Designing an antibody Fv against a bacterial VRR-NUC domain-containing protein

The target is a VRR-NUC domain-containing protein from bacteria, and the sequence shown may be only one domain of it.

Target sequence: MTPEGKVKKQVKKILDDIGAYHFSPMTAGFGRSGVPDIIACVKGKFIGIECKAGKNEPTLLQKHNMKLINQSGGLSIVVNESNIEALLTLVKEI

Starting Fv, numbered sequentially along each chain: VH: EVQLQQSGPELVKPGASVKMSCKASGYDFTFDLMNWVKQSHGKSLEWIGRIIVSVGGAFYNQKFKGKATLTVDKSSRTAHMELRSLTSADSALYFCVRQPLQGQQVMDYWGQGTTVTVSS VL: DILLTQSPAILSVSPGERVSFSCRASQSVRNFLHWYQQRTNGSPRLVIKYADTLESGIPSRFSGSGSGTDFTLSINSVESEDIADYYCQQNYGGIVTFGGGTKLEIK

The predicted pose of the binder on its target:
Amino acid sequence: MTPEGKVKKQVKKILDDIGAYHFSPMTAGFGRSGVPDIIACVKGKFIGIECKAGKNEPTLLQKHNMKLINQSGGLSIVVNESNIEALLTLVKEI
Amino acid sequence: EVQLQQSGPELVKPGASVKMSCKASGYDFTFDLMNWVKQSHGKSLEWIGRIIVSVGGAFYNQKFKGKATLTVDKSSRTAHMELRSLTSADSALYFCVRQPLQGQQVMDYWGQGTTVTVSS
Amino acid sequence: DILLTQSPAILSVSPGERVSFSCRASQSVRNFLHWYQQRTNGSPRLVIKYADTLESGIPSRFSGSGSGTDFTLSINSVESEDIADYYCQQNYGGIVTFGGGTKLEIK
Repeated sequence: MTPEGKVKKQVKKILDDIGAYHFSPMTAGFGRSGVPDIIACVKGKFIGIECKAGKNEPTLLQKHNMKLINQSGGLSIVVNESNIEALLTLVKEI
Repeated sequence: EVQLQQSGPELVKPGASVKMSCKASGYDFTFDLMNWVKQSHGKSLEWIGRIIVSVGGAFYNQKFKGKATLTVDKSSRTAHMELRSLTSADSALYFCVRQPLQGQQVMDYWGQGTTVTVSS
Repeated sequence: DILLTQSPAILSVSPGERVSFSCRASQSVRNFLHWYQQRTNGSPRLVIKYADTLESGIPSRFSGSGSGTDFTLSINSVESEDIADYYCQQNYGGIVTFGGGTKLEIK
């Protein structure tokens, strides 16, 4: 499993443990491009989660989508090996 | 441009508490983490903890649990750290440090520091 | 906690020389190792992130290398403005620790 895949698995486990509805958007078809890897609903809040390994950054399109989520009243977070615990804190404190 | 303006120096008595501030400008304060770092006279650096601004949730270095309390006021774009039960060991320079939540997860901008001196 | 050991405590070099700073981690931090510069009376300033990536605005004479437990910061031609203390920092797994620092002096 890739380092990024490991991060994504850990994120899904956190969401499952709290009973959050979540899914991984597909990147093809008529849908919006550059959406976060995981979309979750946590206590009624829309959360976009981008999973990265190491120093990898979101693309410009991914950053644009996270900004739109925030502007609409949702939350967005980039998660890598250094801040998986920050996601746990975020979802508990919503 | 990013700015983190910290409150001025504090001269305090042993056993008292102190609360210092870190006012942010030039970026989206609400969507980031704020870290706090202690620098002692030997120039050693110690991470105290960090707070997720959007929800006010803090995570602490075990060494500083019970010593430090991190809070935020989103409306004034200000992070706070309170140190309690002060001793001479708490005399140090304290930094607030931004960490982007929507980027590379690195402490990338430091405030100018707040000096705390605990009188003997 | 992951202990970061920096050596030597002091580096003295002539202007224009190449210098290297060492940081050793007590266990692997992969590439979650970052370098900061702190000039006298200044705040730390990020120089290298993720072991080898130069931060925007930092002169190209600075470089970083290493992974796992052994890391190096290098300046390929030291200038007087580089006089400072240099710290390594790791954040693998979310807990942050710093090395003890190396002071750079110019002869």

Nothing here has been measured in the laboratory: every structure and every effect on binding is a model's prediction.

Step 1 makes the heavy-chain mutation G57H, and the result is a large predicted loss. Heavy-chain Gly57 lies in CDR-H2, where it just grazes Thr89 and Glu93 on a target helix. With histidine in its place, the model cannot settle on a reliable complex, so there are no new contacts to read. Glycine takes up little room and allows backbone angles that other residues resist, and either property could matter here. The starting design remains the incumbent, the best design so far and the one to which the next mutation is applied.

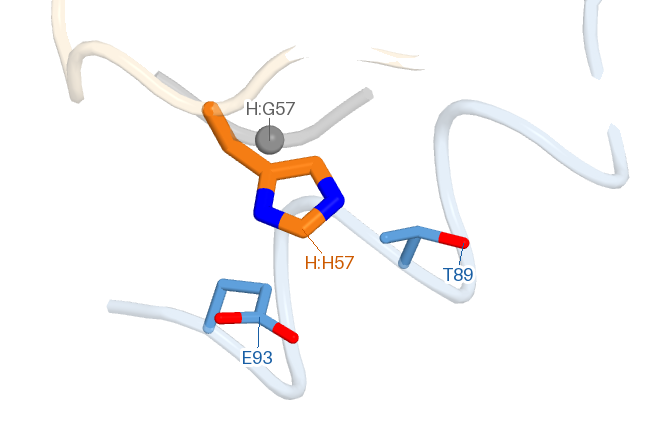
Heavy-chain G57H beside target Thr89 and Glu93, with the old side chain in gray, the new one in orange and target residues in blue. These views use one predicted model apiece and draw its polar contacts as dashes; the text goes by what most predictions agree on, which may be fewer bonds.

Step 2 tries heavy-chain G57L, which also leaves the Fv much less likely to bind, by the model. The glycine's light touch on target Thr89 and Glu93 again gives way to a complex too uncertain to interpret. Since a hydrophobic side chain fares as poorly as a polar ring, the difficulty probably lies in size or backbone shape. The glycine stays.

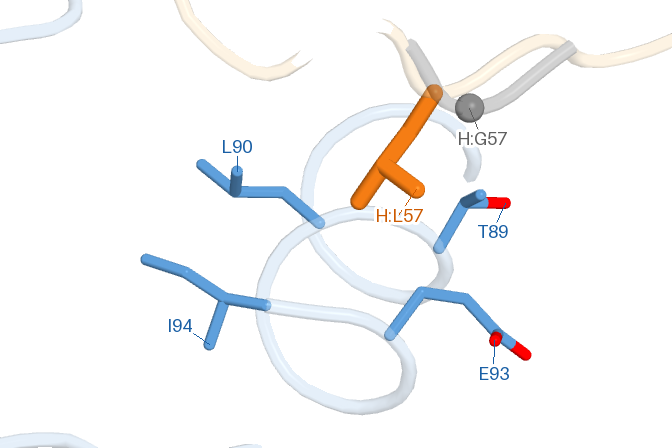
Heavy-chain G57L with target Thr89, Leu90, Glu93 and Ile94.

In step 3, heavy-chain F59N leaves predicted binding about where it was. Heavy-chain Phe59, also in CDR-H2, rests against target Glu85. The smaller asparagine keeps that contact and adds a hydrogen bond to target Thr89. The new bond may simply compensate for the lost aromatic surface, and the incumbent keeps its phenylalanine.

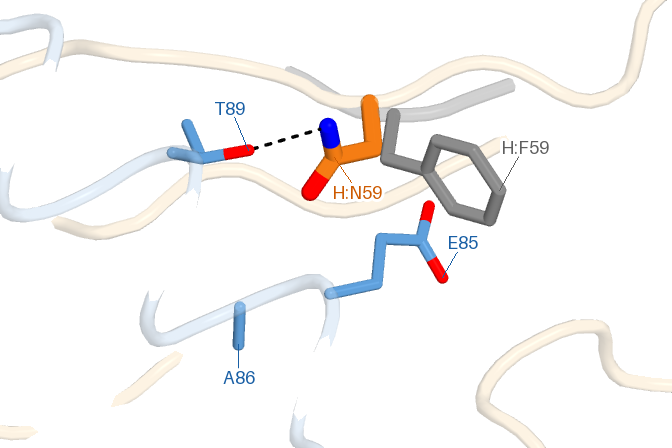
Heavy-chain F59N with target Glu85, Ala86 and Thr89.

Step 4 introduces heavy-chain G57R and brings a large predicted loss. Arginine might seem a natural partner for target Glu93, which the glycine brushes along with Thr89, but no dependable arrangement of the complex emerges. A complementary charge apparently does not make up for adding a side chain here, and the mutation is dropped.

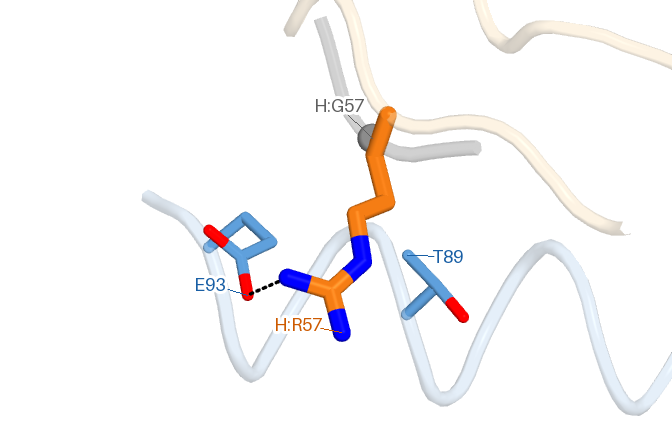
Heavy-chain G57R with target Thr89 and Glu93.

Step 5, heavy-chain Q105P, gives a predicted gain. In CDR-H3, heavy-chain Gln105 lies against target Asn80 and Asn83 and forms hydrogen bonds to Asn83 and the backbone of Val78. Proline gives up those bonds while staying in contact with both asparagines. Elsewhere, heavy-chain Gln102 acquires a hydrogen bond to target Asn70, and light-chain Thr53 loses one to target Lys55.

Proline's ring restricts its own backbone, so a plausible explanation is that it holds CDR-H3 in a shape that suits the target. Hydrogen bonds at an interface replace bonds to water, and their net value can be smaller than that of a well-set loop. The Q105P design becomes the incumbent.

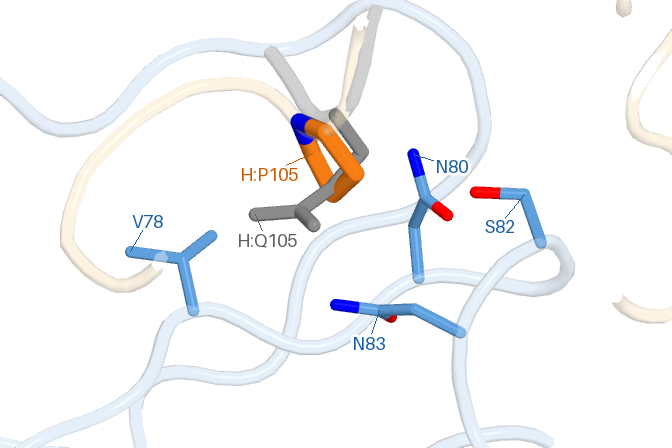
Heavy-chain Q105P with target Val78, Asn80, Ser82 and Asn83.

With light-chain N31Q in step 6, the Fv becomes more likely to bind, by the model. Light-chain Asn31, in CDR-L1, only skims target Gly54 and Lys55, and the longer glutamine makes no lasting contact with the target at all. The contacts therefore do not explain the improvement. The mutation joins heavy-chain Q105P in the incumbent.

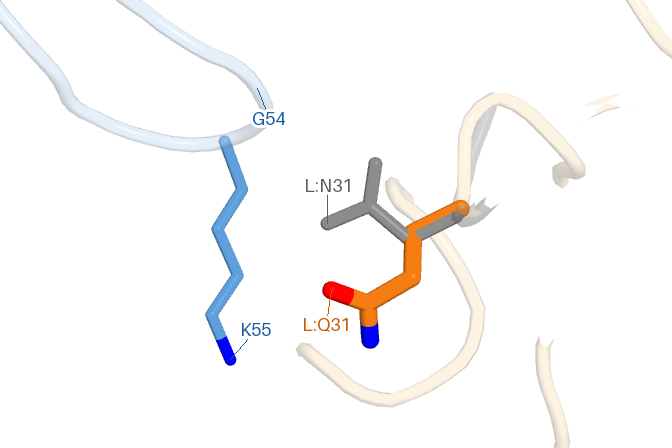
Light-chain N31Q with target Gly54 and Lys55.

Step 7 tests heavy-chain F31Y, with no appreciable predicted change. Heavy-chain Phe31, in CDR-H1, sits against target Asn70 and Leu75, and tyrosine meets the same residues. The shared ring seems to do the work, while the added hydroxyl finds no steady partner on the target. Phenylalanine is retained.

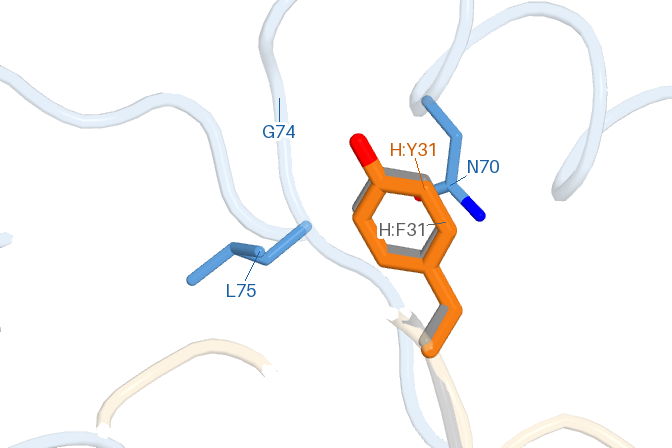
Heavy-chain F31Y with target Asn70, Gly74 and Leu75.

A large predicted loss follows light-chain Y50E in step 8. Light-chain Tyr50, in CDR-L2, covers target Gly54 and Lys55 and forms a hydrogen bond to Asn80, linking separate loops of the target. Glutamate still touches Lys55 and bonds to its backbone, but it loses Gly54 and Asn80 and makes no salt bridge with the lysine. A broad ring can lie flat over a glycine while its hydroxyl reaches a polar neighbor, and a shorter, charged side chain is probably a poor substitute on both counts. The tyrosine stays.

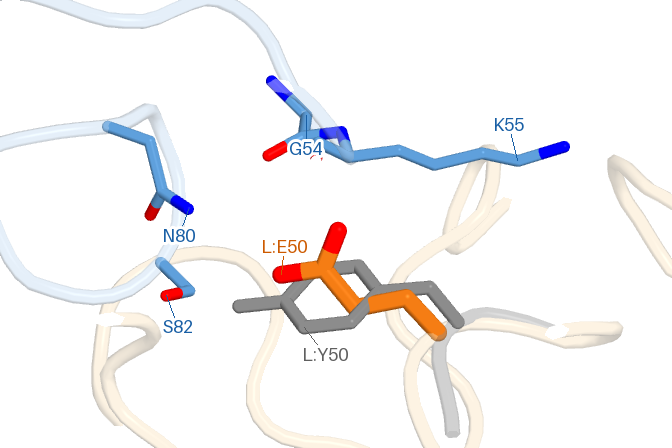
Light-chain Y50E with target Gly54, Lys55, Asn80 and Ser82.

In step 9, heavy-chain S54T is essentially neutral in the prediction. Heavy-chain Ser54, in CDR-H2, makes only glancing contact with target Leu75 and Leu90. Threonine, with its extra methyl group, settles more firmly against Leu75. That suits a leucine chemically, but the added surface is presumably too small to matter, and the incumbent is unchanged.

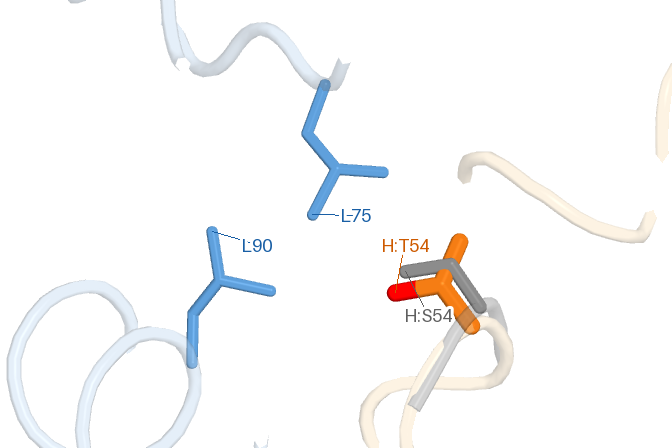
Heavy-chain S54T with target Leu75 and Leu90.

Step 10 shortens a CDR-H3 side chain with heavy-chain Q102N, for a predicted gain. Heavy-chain Gln102 contacts target Met66 and forms hydrogen bonds to Asn70 and Ser76, tying a helix to a strand. Asparagine preserves all of this and also nestles against Ser76. The same amide on a shorter tether probably fits more closely and has less freedom to lose on binding. The mutation is carried forward with heavy-chain Q105P and light-chain N31Q.

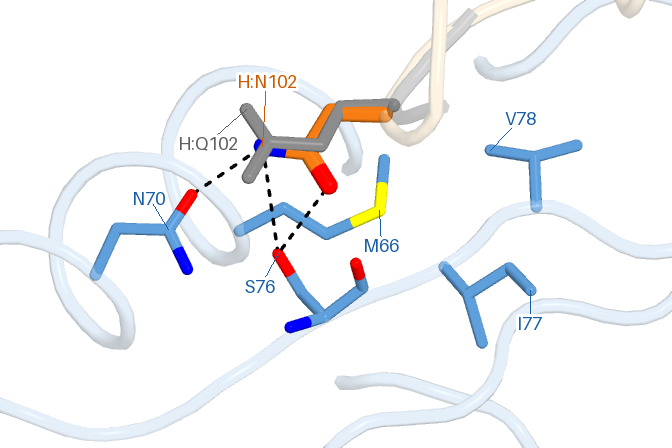
Heavy-chain Q102N with target Met66, Asn70, Ser76, Ile77 and Val78.

Step 11 makes heavy-chain P105R, and the model rates the Fv far less likely to bind. Where proline meets target Asn80 and Asn83, arginine lies against Val78 and Asn80 and bonds to the backbone of Asn56. New hydrogen bonds also join heavy-chain Gln104 to target Glu57, light-chain Thr53 to target Lys55, and the backbones of light-chain Gly93 and target Glu81.

At the same time, heavy-chain Phe31 parts from target Leu75, heavy-chain Val55 parts from target Ile94, and heavy-chain Asn102 loses its bond to target Ser76. Such scattered changes suggest that the long, flexible arginine shifts the whole Fv, trading a close fit for less useful polar contacts. Proline is kept.

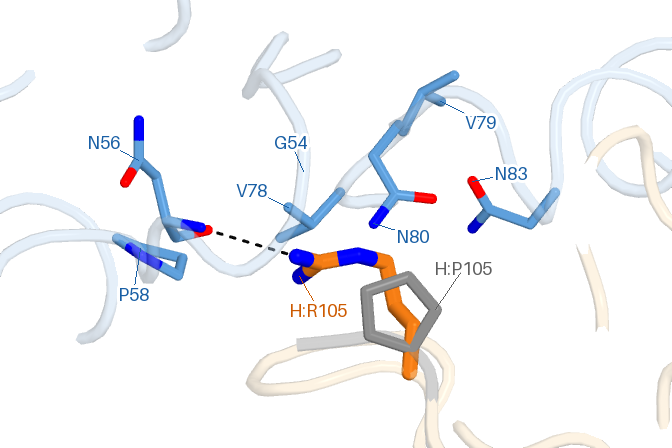
Heavy-chain P105R with target Gly54, Asn56, Pro58, Val78, Val79, Asn80 and Asn83.

Heavy-chain P105N, in step 12, produces a predicted loss, though a milder one than arginine. Asparagine replaces proline's nonpolar contact with hydrogen bonds to target Asn80, Asn83 and the backbone of Val78, and light-chain Gly93 gains a backbone bond to target Glu81. However, heavy-chain Asn102 lets go of target Ser76, and light-chain Lys49 loses its salt bridge to target Glu57. Glutamine, arginine and asparagine all form hydrogen bonds from this position, and all trail proline, which supports the inference that loop shape matters more here. The incumbent stands.

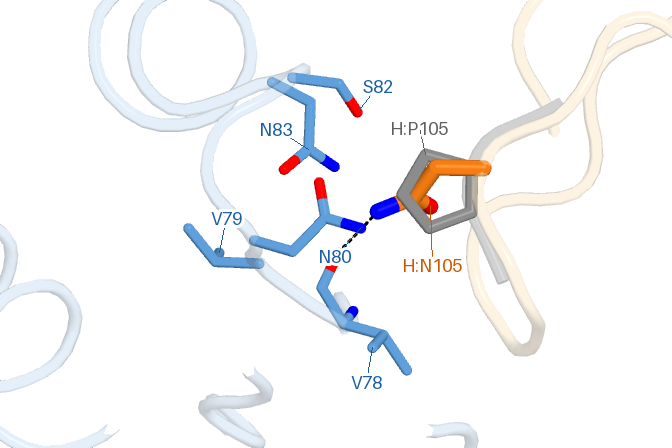
Heavy-chain P105N with target Val78, Val79, Asn80, Ser82 and Asn83.

Step 13 applies heavy-chain G57R to the present incumbent, and the outcome is again a large predicted loss. This time the complex can be read. In place of glycine's faint contact, arginine presses against target Thr89 and Glu93 and forms a salt bridge with the glutamate. Meanwhile heavy-chain Val55 loses target Leu90, heavy-chain Asn102 loses its hydrogen bond to target Ser76, and light-chain Tyr92 loses target Glu81. The side chain appears to win its salt bridge by unseating other parts of the Fv, consistent with histidine and leucine also faring poorly. Glycine remains.

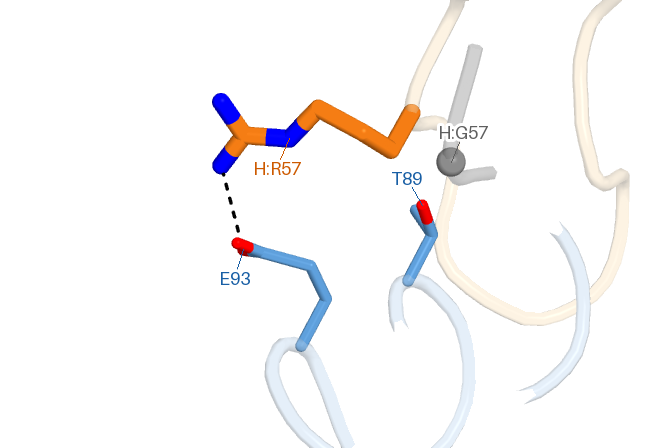
Heavy-chain G57R with target Thr89 and Glu93.

In step 14, light-chain T53E makes the Fv less likely to bind, by the model. Light-chain Thr53, in CDR-L2, is only marginally in contact with target Lys55. Glutamate lies more closely against the lysine, without forming a salt bridge, and brings its negative charge near target Glu57. Repulsion between the glutamates is the likely cost, and a backbone bond gained between light-chain Gly93 and target Glu81 does not offset it. The mutation is discarded.

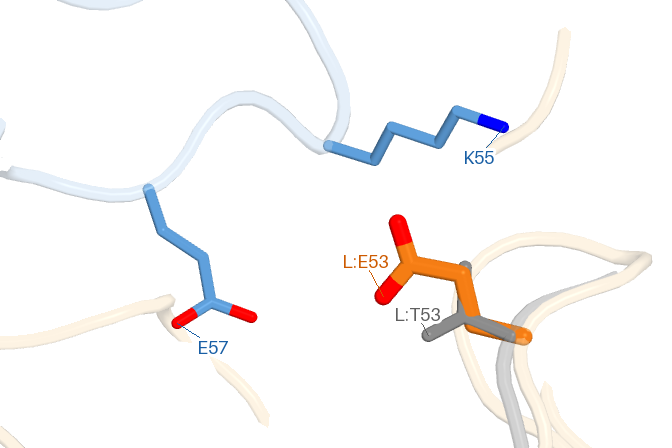
Light-chain T53E with target Lys55 and Glu57.

Step 15, light-chain G93S, makes little difference to predicted binding. Light-chain Gly93, in CDR-L3, brushes target Glu81 and Ser82. Serine keeps only the faint contact with Ser82, and neighboring light-chain Tyr92 loses its contact with Glu81. This glycine can evidently be replaced by a small side chain, but to no benefit, so the incumbent is retained.

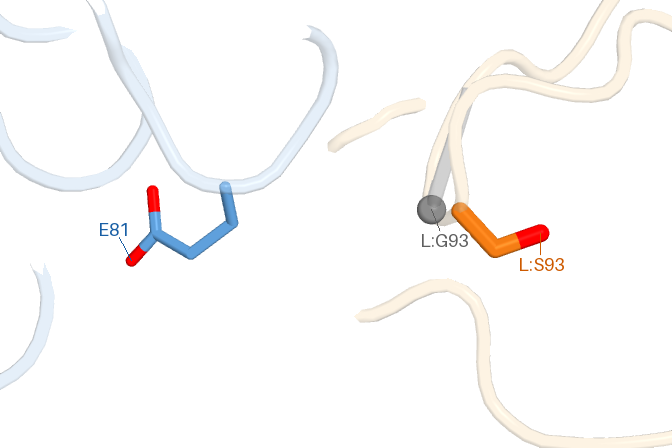
Light-chain G93S with target Glu81.

The best design overall is the incumbent from step 10, carrying heavy-chain Q102N and Q105P and light-chain N31Q. By the model, it is much more likely to bind than the starting Fv, and its interface is predicted with confidence.

Final Fv: VH: EVQLQQSGPELVKPGASVKMSCKASGYDFTFDLMNWVKQSHGKSLEWIGRIIVSVGGAFYNQKFKGKATLTVDKSSRTAHMELRSLTSADSALYFCVRQPLNGQPVMDYWGQGTTVTVSS VL: DILLTQSPAILSVSPGERVSFSCRASQSVRQFLHWYQQRTNGSPRLVIKYADTLESGIPSRFSGSGSGTDFTLSINSVESEDIADYYCQQNYGGIVTFGGGTKLEIK

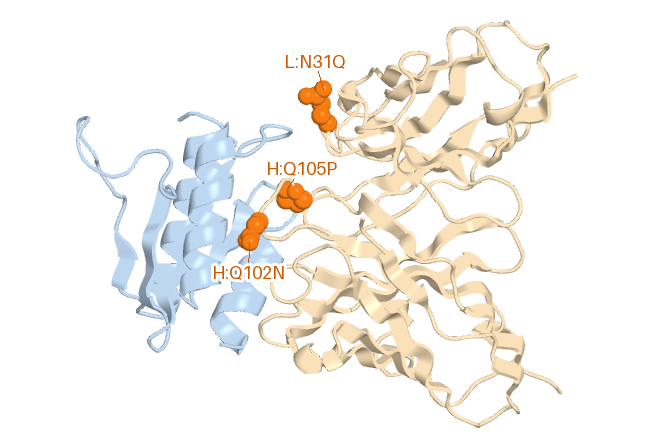
The whole final complex, with the target in pale blue, the Fv in pale orange and the side chains that differ from the start as orange spheres.

For this target, the predictions favor a compact, well-set CDR-H3 along the strand from Leu75 to Val78. Heavy-chain Leu101 lies against target Ile77 and pairs its backbone with Val78, a short amide at heavy-chain 102 links target Asn70 and Ser76, and proline at heavy-chain 105 meets target Asn80 and Asn83. Beside them, either phenylalanine or tyrosine serves at heavy-chain 31. Along the target helix from Glu85 to Glu93, the model uses hydrophobic heavy-chain Ile52 and Val55, together with a salt bridge from heavy-chain Arg50 to Glu85, though these residues were never varied. It prefers glycine at heavy-chain 57 and tolerates the alternatives tried at heavy-chain 54 and 59.

On the target's loops, the predictions favor light-chain Tyr50 across Gly54, Lys55 and Asn80, and glutamine over asparagine at light-chain 31 for reasons the contacts leave open. Untested light-chain residues complete the modelled interface: Phe32 adds aromatic surface, while Arg30, Lys49 and Asp52 pair with target Glu81, Glu57 and Lys55, respectively. The changes to avoid, by the model, are bulky side chains at heavy-chain 57, flexible polar ones at heavy-chain 105, and glutamate at light-chain 50 or 53. A new hydrogen bond or salt bridge is a poor guide to predicted binding here when it comes at the expense of the surrounding fit.